Mutating a minibinder against the oxaloacetate tautomerase Oaa1

The target is mitochondrial oxaloacetate tautomerase Oaa1 from Schizosaccharomyces.

Target sequence: MLSRAGKVVCIGRNYAAHIRELNNPFPTKPFFFLKPTSAIVEPGHGNLIIPPDVSAHYEVELGLIMKDRLPARRPVSSNSWLDSIGAYFVGIDMTARNIQNEAKKKGLPWSFAKGYDTFLPVGPIIPKHLIPDPHNVILELSLNGKVVQKDSTSLMLNKIPKIFSSITEAMSLNPGDLVLTGTPKGVGPVVPGDILSARLLTAQEQEIIPSKFEIKAEKCD

Starting binder: DNDDDLVSFFKPYYKSFDSPEEMIQYLLDSLRAYLNTNLTPEQRAAIIKIYADFIRAVRRLARQ

Here is the predicted structure of the unmutated complex.
Amino acid sequence: MLSRAGKVVCIGRNYAAHIRELNNPFPTKPFFFLKPTSAIVEPGHGNLIIPPDVSAHYEVELGLIMKDRLPARRPVSSNSWLDSIGAYFVGIDMTARNIQNEAKKKGLPWSFAKGYDTFLPVGPIIPKHLIPDPHNVILELSLNGKVVQKDSTSLMLNKIPKIFSSITEAMSLNPGDLVLTGTPKGVGPVVPGDILSARLLTAQEQEIIPSKFEIKAEKCD
Amino acid sequence: DNDDDLVSFFKPYYKSFDSPEEMIQYLLDSLRAYLNTNLTPEQRAAIIKIYADFIRAVRRLARQ
């Protein structure tokens, strides 16, 4: 269902420890890129397909599903920004890291690094009321049963109202559009045969139902 | 009511499916994938209720 979204807008460099682990400069403004909706793979609707010669890396992120239109070049209300969110999901912003590194060096777009088919595995729709504060949940990703990312969304450098206001300097957010809010530290490679599992936890480290999903990585052939 | 909020939430996606039955089947396939994880009876019941509410919202869209 989420593959039917109009667009996926992604913030980069939104967690300090992630910026440091990749030796990236800290941004003075939010940094954005797009993923095509053809990259989306949902539970029960396919596997993660790793193309040849791609160093695929996982990046767990809190996803927002827009309910209301936020028009371009109009103020975003600091008191009602939460009302514009209809639901949440957990997404894995899969990245072809070797291609991204080359694009960074050459000043090229990230479209190929971020846009391969299946490079956005997404979990189930999480009803809005199950997450009263999206800045106070824990993102967790496991690789083959081992936790490899686990951090609070309270660590976001740019909170969601700032994310929205920055996007809407350039483009409207329409109902059904998706927003990825950045990844914490601990990104790393995935190879064919690997199994990724992602979920959200409360601040008390209890699983938020229905946040959990699993996806298997397979070789492209 | 809560059903009105869910109807509004699903509306952007509704027209992208060939039929309401296709959209409902998509939601059932997603539910089945989630129920194949390790859940307590209480967690299982909660997930089933959530998806039942989703399907009811899609059926309301199909009527209006």
């Amino acid at each position: 269902m989420l593959s039917r979204a109009g667009k996926v807008v992604c913030i980069g460099r939104n967690y300090a420890a992630h910026i440091r682990e990749l030796n990236n400069p800290f941004p003075t403004k939010p940094f954005f890129f797009l993923k095509p909706t053809s990259a989306i793979v949902e539970p029960g609707h396919g596997n993660l397909i790793i193309p040849p010669d791609v160093s695929a890396h996982y990046e767990v992120e809190l996803g927002l599903i827009m309910k209301d239109r936020l028009p371009a070049r109009r103020p975003v209300s600091s008191n009602s920004w939460l009302d514009s969110i209809g639901a949440y999901f957990v997404g894995i912003d899969m990245t072809a890291r070797n291609i991204q590194n080359e694009a960074k060096k050459k000043g090229l777009p990230w479209s190929f690094a971020k846009g391969y088919d299946t490079f956005l595995p997404v979990g189930p729709i999480i009803p809005k009321h199950l997450i009263p504060d999206p800045h106070n949940v824990i993102l967790e990703l496991s690789l083959n049963g081992k936790v490899v990312q686990k951090d609070s969304t309270s660590l976001m450098l740019n909170k969601i109202p700032k994310i929205f206001s920055s996007i809407t300097e350039a483009m409207s957010l329409n109902p059904g559009d998706l927003v990825l809010t950045g990844t914490p530290k601990g990104v790393g490679p995935v190879v064919p045969g690997d199994i990724l599992s992602a979920r959200l936890l409360t601040a008390q480290e209890q699983e938020i139902i229905p946040s959990k999903f699993e996806i298997k990585a397979e070789k492209c052939d | 009511d809560n059903d009105d909020d869910l109807v509004s939430f699903f509306k952007p996606y509704y027209k992208s499916f060939d039929s309401p039955e296709e959209m409902i089947q998509y939601l059932l396939d997603s539910l089945r994938a989630y129920l194949n994880t390790n859940l307590t009876p209480e967690q299982r019941a909660a997930i089933i209720k959530i998806y039942a509410d989703f399907i009811r919202a899609v059926r309301r869209l199909a009527r209006q």

All structures and outcomes here are computed predictions, not measurements.

Trial 1. The binder gets Phe10 to Arg and Ser16 to Met, both in helix 1, and its predicted grip loosens. Arg10 gives up the phenyl ring's packing on target Met1. Met16 trades hydrogen bonds to target Arg4 for packing on Leu2, Arg4, Ala5, Ile65 and Gly176, but the binder also sits differently, so neither mutation can be judged alone.

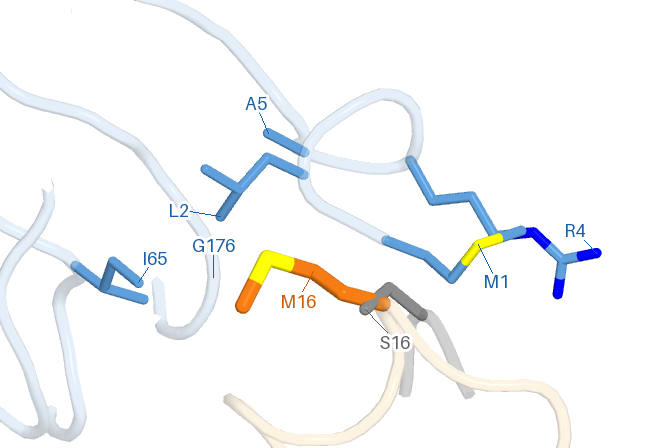
Ser16 to Met near target Arg4, Ala5 and Ile65, with the old binder overlaid on the new pose (old side chain gray, new orange, target blue). Dashes in these pictures mark polar contacts in a single prediction; only those that persist from model to model count as bonds in the text.

Trial 2. Versus the starting design, the variant with Phe10 to Arg, Tyr13 to Leu and Tyr34 to Leu is probably a much weaker binder. No reliable pose emerges. Three aromatic rings go at once, including Tyr13, which lay across the target's N-terminal residues, Ile65 and Gly176, and Tyr34, which rested on target Pro210 and Lys212.

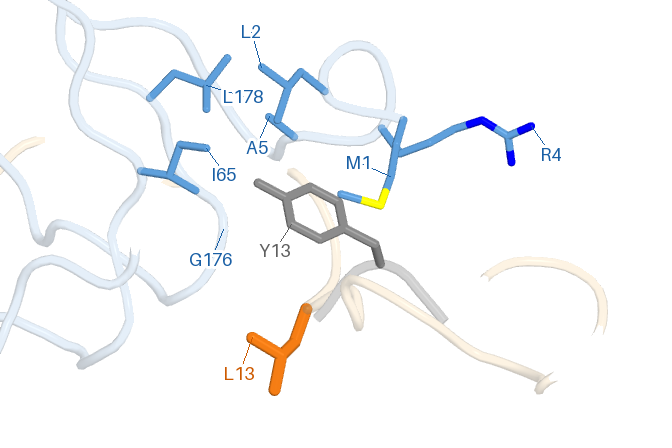
Tyr13 to Leu, overlaid on the earlier pose, near target Met1, Arg4, Ile65 and Gly176.

Trial 3. The predicted affinity with Ala33 to Tyr, in helix 2, exceeds that of the starting design. Alanine reached only target Pro43. Tyrosine covers Pro43 and Gly44 and hydrogen bonds to the Glu214 backbone, apparently outweighing small packing losses elsewhere. This becomes the best design so far.

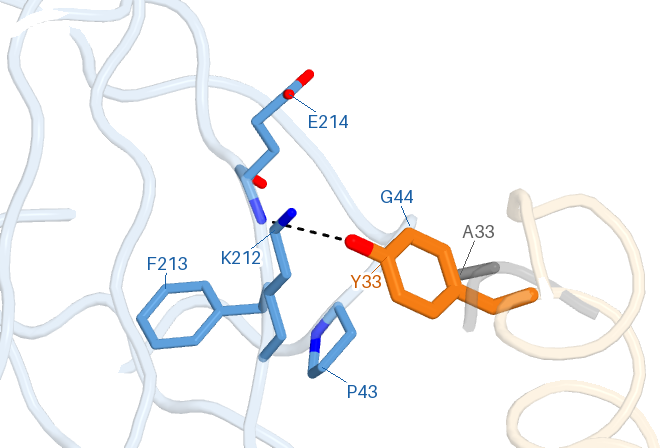
Ala33 to Tyr beside target Pro43, Gly44 and Glu214.

Trial 4. Next come Tyr33 to Trp and Ile50 to Asn, with a strongly unfavorable predicted effect on binding. Trp33 packs against more of the target but lacks the hydrogen bond to Glu214. In helix 3, polar Asn50 only grazes target Pro127 and Pro210, whose nonpolar rings isoleucine covered. Either change could be responsible.

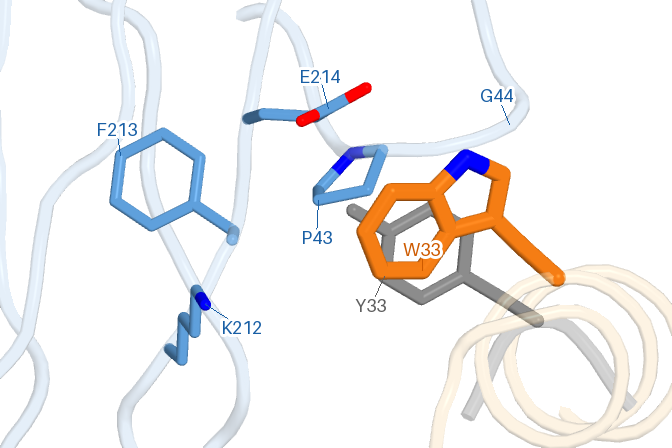
Tyr33 to Trp near target Pro43, Gly44, Phe213 and Glu214.

Trial 5. With Phe10 to Tyr, Glu22 to Tyr and Tyr26 to Met, the modelled hold on the target slackens sharply. Position 10 still packs on target Met1, and position 22 remains peripheral. Met26 loses tyrosine's hydrogen bond to target Glu42 and most of its packing, while binder Pro12 and Tyr13 let go of target Gly176. The cost cannot be pinned on one mutation.

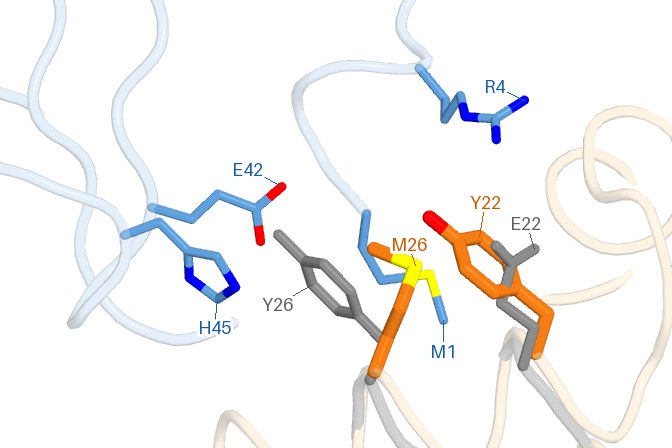
Tyr26 to Met and Glu22 to Tyr near target Met1, Arg4, Glu42 and His45.

Trial 6. Compared with the best design so far, the Phe54 to Tyr variant is probably an equally good binder. This helix 3 ring now only brushes target Ile125 and Pro127, while binder Met23 and Leu27 gain packing on target Met1, perhaps compensating. Phe54 stays.

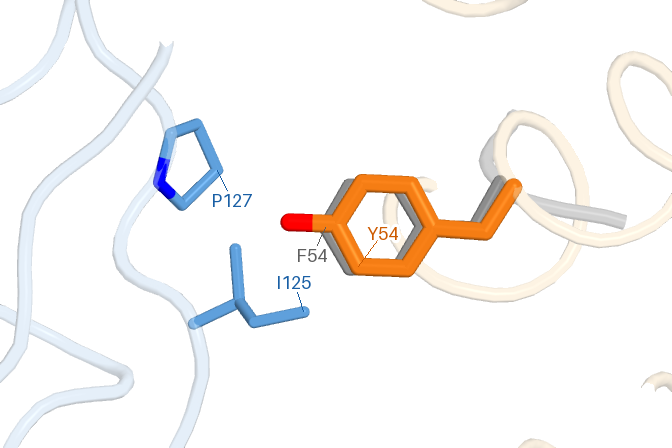
Phe54 to Tyr beside target Ile125 and Pro127.

Trial 7. The computed affinity with Phe17 to Ile, Tyr26 to Leu and Tyr33 to Arg roughly equals that of the best design so far. Ile17, in the loop after helix 1, and Leu26 both lose most of their contact around target Met1. Arg33 swaps the hydrogen bond to target Glu214 for one to His45, and binder Gln43 gains one to target Glu207. Gains may offset losses, and nothing is carried forward.

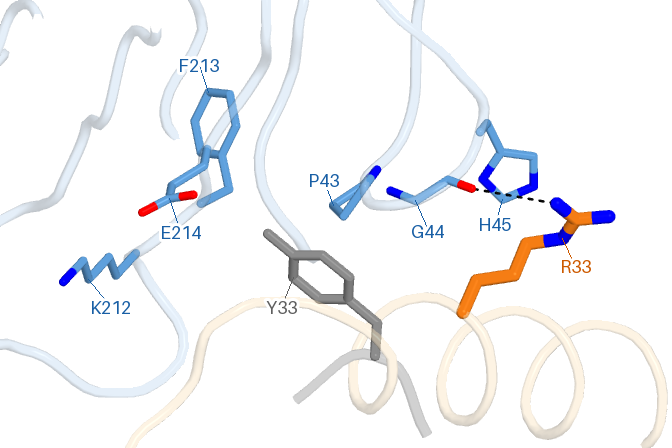
Tyr33 to Arg near target Gly44, His45 and Glu214.

Trial 8. For Tyr13 to Phe with Ser16 to Thr, the predicted effect on binding is favorable. Phe13 loses the hydrogen bond to target Gly176 and the contact with Ala5 but still packs on Met1, Arg4, Ile65 and Gly176, suggesting that the ring matters more than the hydroxyl. Thr16 restores a second hydrogen bond to target Arg4, seen in the starting design. The credit can't be divided, and both mutations are kept.

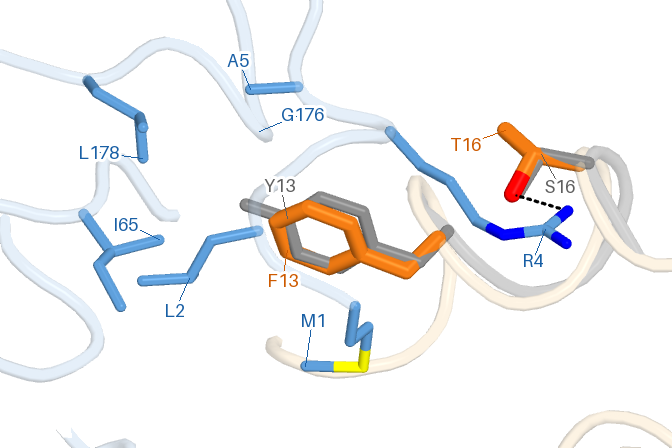
Tyr13 to Phe and Ser16 to Thr near target Met1, Arg4, Ile65 and Gly176.

Trial 9. The binder is altered by Asp5 to Glu and Phe17 to Met, and its expected grip weakens. Glu5, early in helix 1, merely skims target Lys67 and Lys128. Met17 keeps target Arg4 but loses Met1, and binder Thr16 and Tyr26 each drop a hydrogen bond to those same two residues. The ring may have helped steady the target's N-terminus.

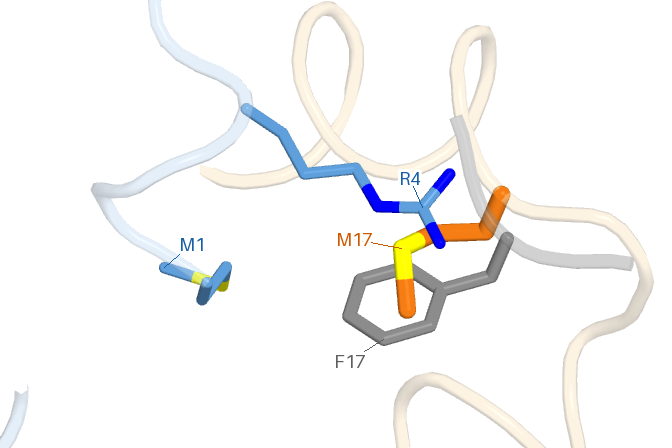
Phe17 to Met beside target Met1 and Arg4.

Trial 10. Against the best design so far, the variant with Phe13 to Tyr, Tyr26 to Glu and Gln43 to Glu probably binds about as well. Tyr13 regains its hydrogen bond to target Gly176, and Glu43 packs on target Ile209 as glutamine did. Glu26 forms a salt bridge with target Arg4 but sits near the like-charged Glu42, so attraction and repulsion may cancel. None is kept.

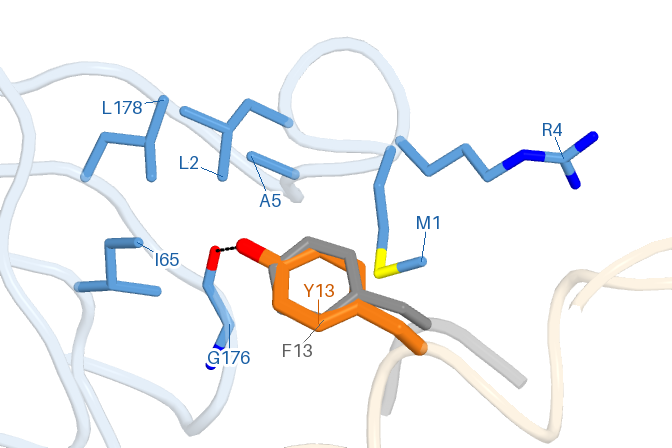
Phe13 to Tyr near target Met1, Arg4, Ile65 and Gly176.

Trial 11. The predicted affinity with Asp5 to Glu alone about matches that of the best design so far. Either acid makes only glancing contact with target Lys67, and Asp5 stays. This points to Phe17 to Met as the likelier cause of the drop in trial 9.

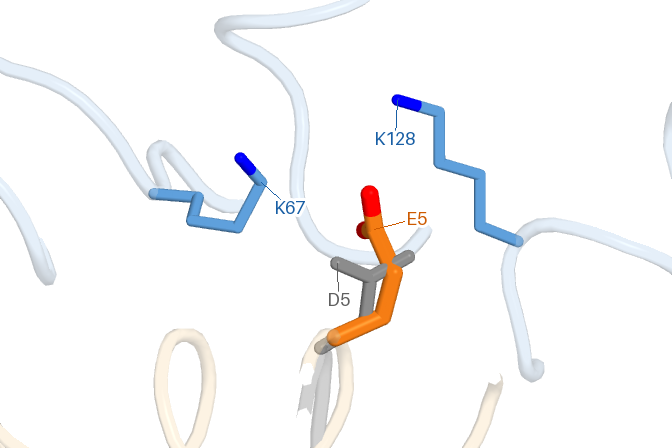
Asp5 to Glu near target Lys67 and Lys128.

Trial 12. Phe10 to Asn is computed to be very unfavorable for binding. The small polar amide hardly reaches target Met1, whose greasy side chain suits a phenyl ring. Binder Phe17 also loses Met1, and Phe54 loses target Pro127, so Phe10 seems to support packing beyond its own.

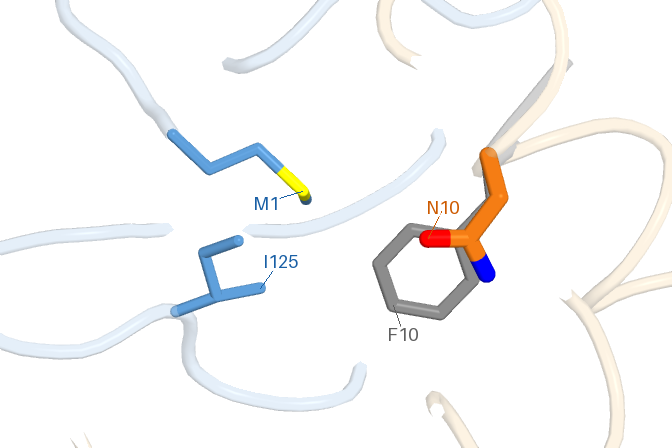
Phe10 to Asn near target Met1 and Ile125.

Trial 13. With Phe13 to His, Thr16 to Ser and Tyr26 to Phe, the predicted grip loosens greatly. The smaller, more polar His13 no longer packs on target Arg4 or Ile65. Ser16 has one fewer hydrogen bond to Arg4, and Phe26 loses those to target Met1 and Glu42. Any of the three could contribute.

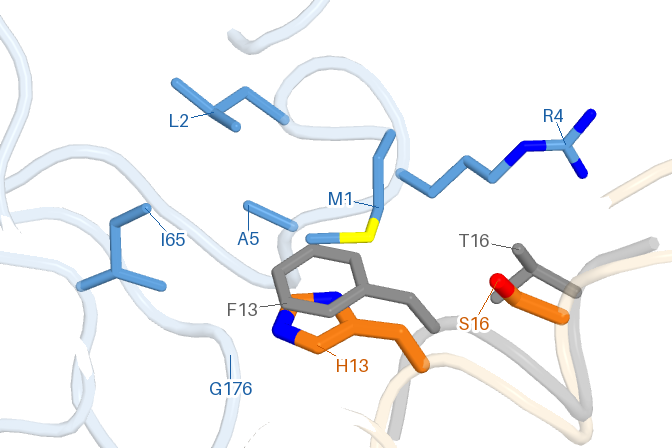
Phe13 to His and Thr16 to Ser near target Met1, Arg4, Ile65 and Gly176.

Trial 14. Relative to the best design so far, the Phe54 to Ser variant is probably a far weaker binder. Serine makes no lasting target contact where phenylalanine packed on Ile125 and Pro127. Since tyrosine was tolerated with only light contact, the ring's bulk may also support the binder's own fold.

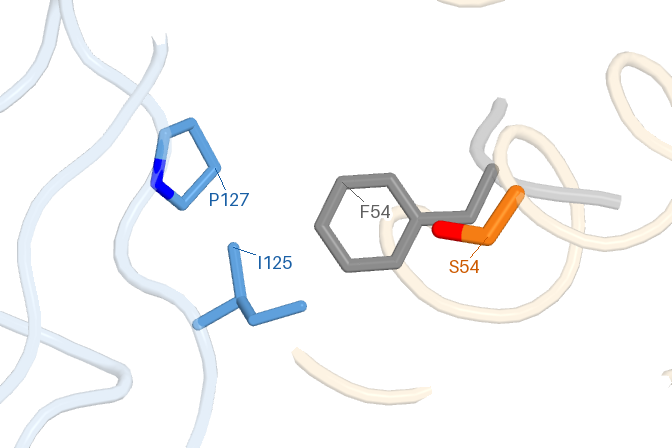
Phe54 to Ser near target Ile125 and Pro127.

Trial 15. The modelled affinity with Phe9 to Pro, Phe13 to Thr and Tyr26 to His trails that of the best design so far by a wide margin. No trustworthy pose is found. Phe9 had covered target Met1, Ile65, Gly86, Ala87 and Ile125, and proline may also disrupt helix 1. With two other interface rings replaced, the cause remains open.

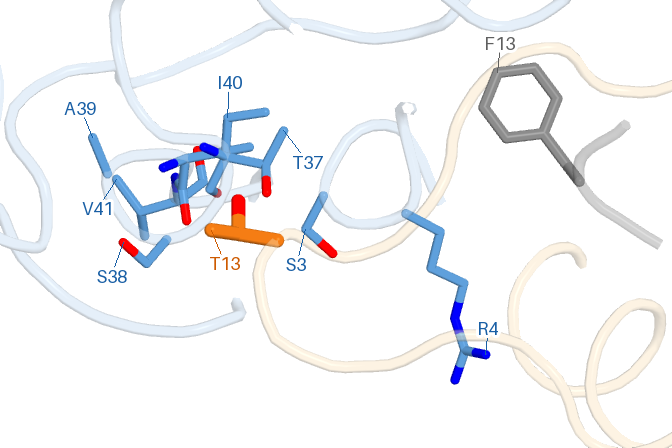
Phe13 to Thr, overlaid on the earlier pose, with target Ser3, Arg4 and Thr37 through Val41.

Trial 16. Asn2 to Val, Pro12 to Val and Thr37 to Leu together have a favorable predicted effect on binding. Val2 packs on target His129, where asparagine had no stable contact. Val12 keeps target Pro175, exchanges Gly176 for Lys67, and removes a proline from helix 1. Leu37, in the loop after helix 2, just grazes target Lys212. Extra nonpolar contact or a steadier helix could explain the gain, and all three are kept.

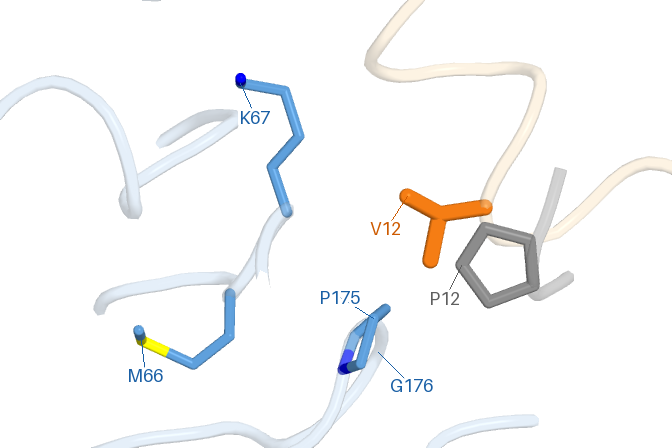
Pro12 to Val near target Lys67, Pro175 and Gly176.

The best design overall carries Asn2 to Val, Pro12 to Val, Tyr13 to Phe, Ser16 to Thr, Ala33 to Tyr and Thr37 to Leu. It is predicted to bind far better than the starting design, with a confidently modelled interface.

Final binder: DVDDDLVSFFKVFYKTFDSPEEMIQYLLDSLRYYLNLNLTPEQRAAIIKIYADFIRAVRRLARQ

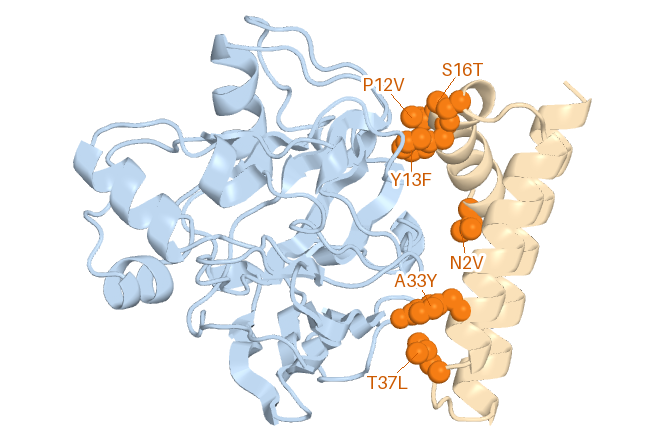
The final complex, with the target pale blue, the binder pale orange and the mutated side chains as orange spheres.

For this target, the predictions favor aromatic residues at binder positions 9, 10, 13 and 17, covering target Met1, Arg4, Ile65 and Ile125, with threonine at 16 hydrogen bonding to Arg4. They also favor Tyr33 over target Pro43 and Gly44, reaching the Glu214 backbone, and Phe or Tyr at 54 near target Pro127. Tyr34, Ile47 and Ile50 extend the packing across target Pro124, Ile209 and Pro210, though none was tested alone. Tyr26 links target Met1 and Glu42, but Leu or Glu can stand in alongside other mutations. Valines at 2 and 12 and leucine at 37 are favored as a group.

Above all, the predictions argue against small polar side chains at 10 and 54. Methionine at 17 also looks costly, and every variant with something other than Phe or Tyr at 13 fared much worse, although always with other mutations present.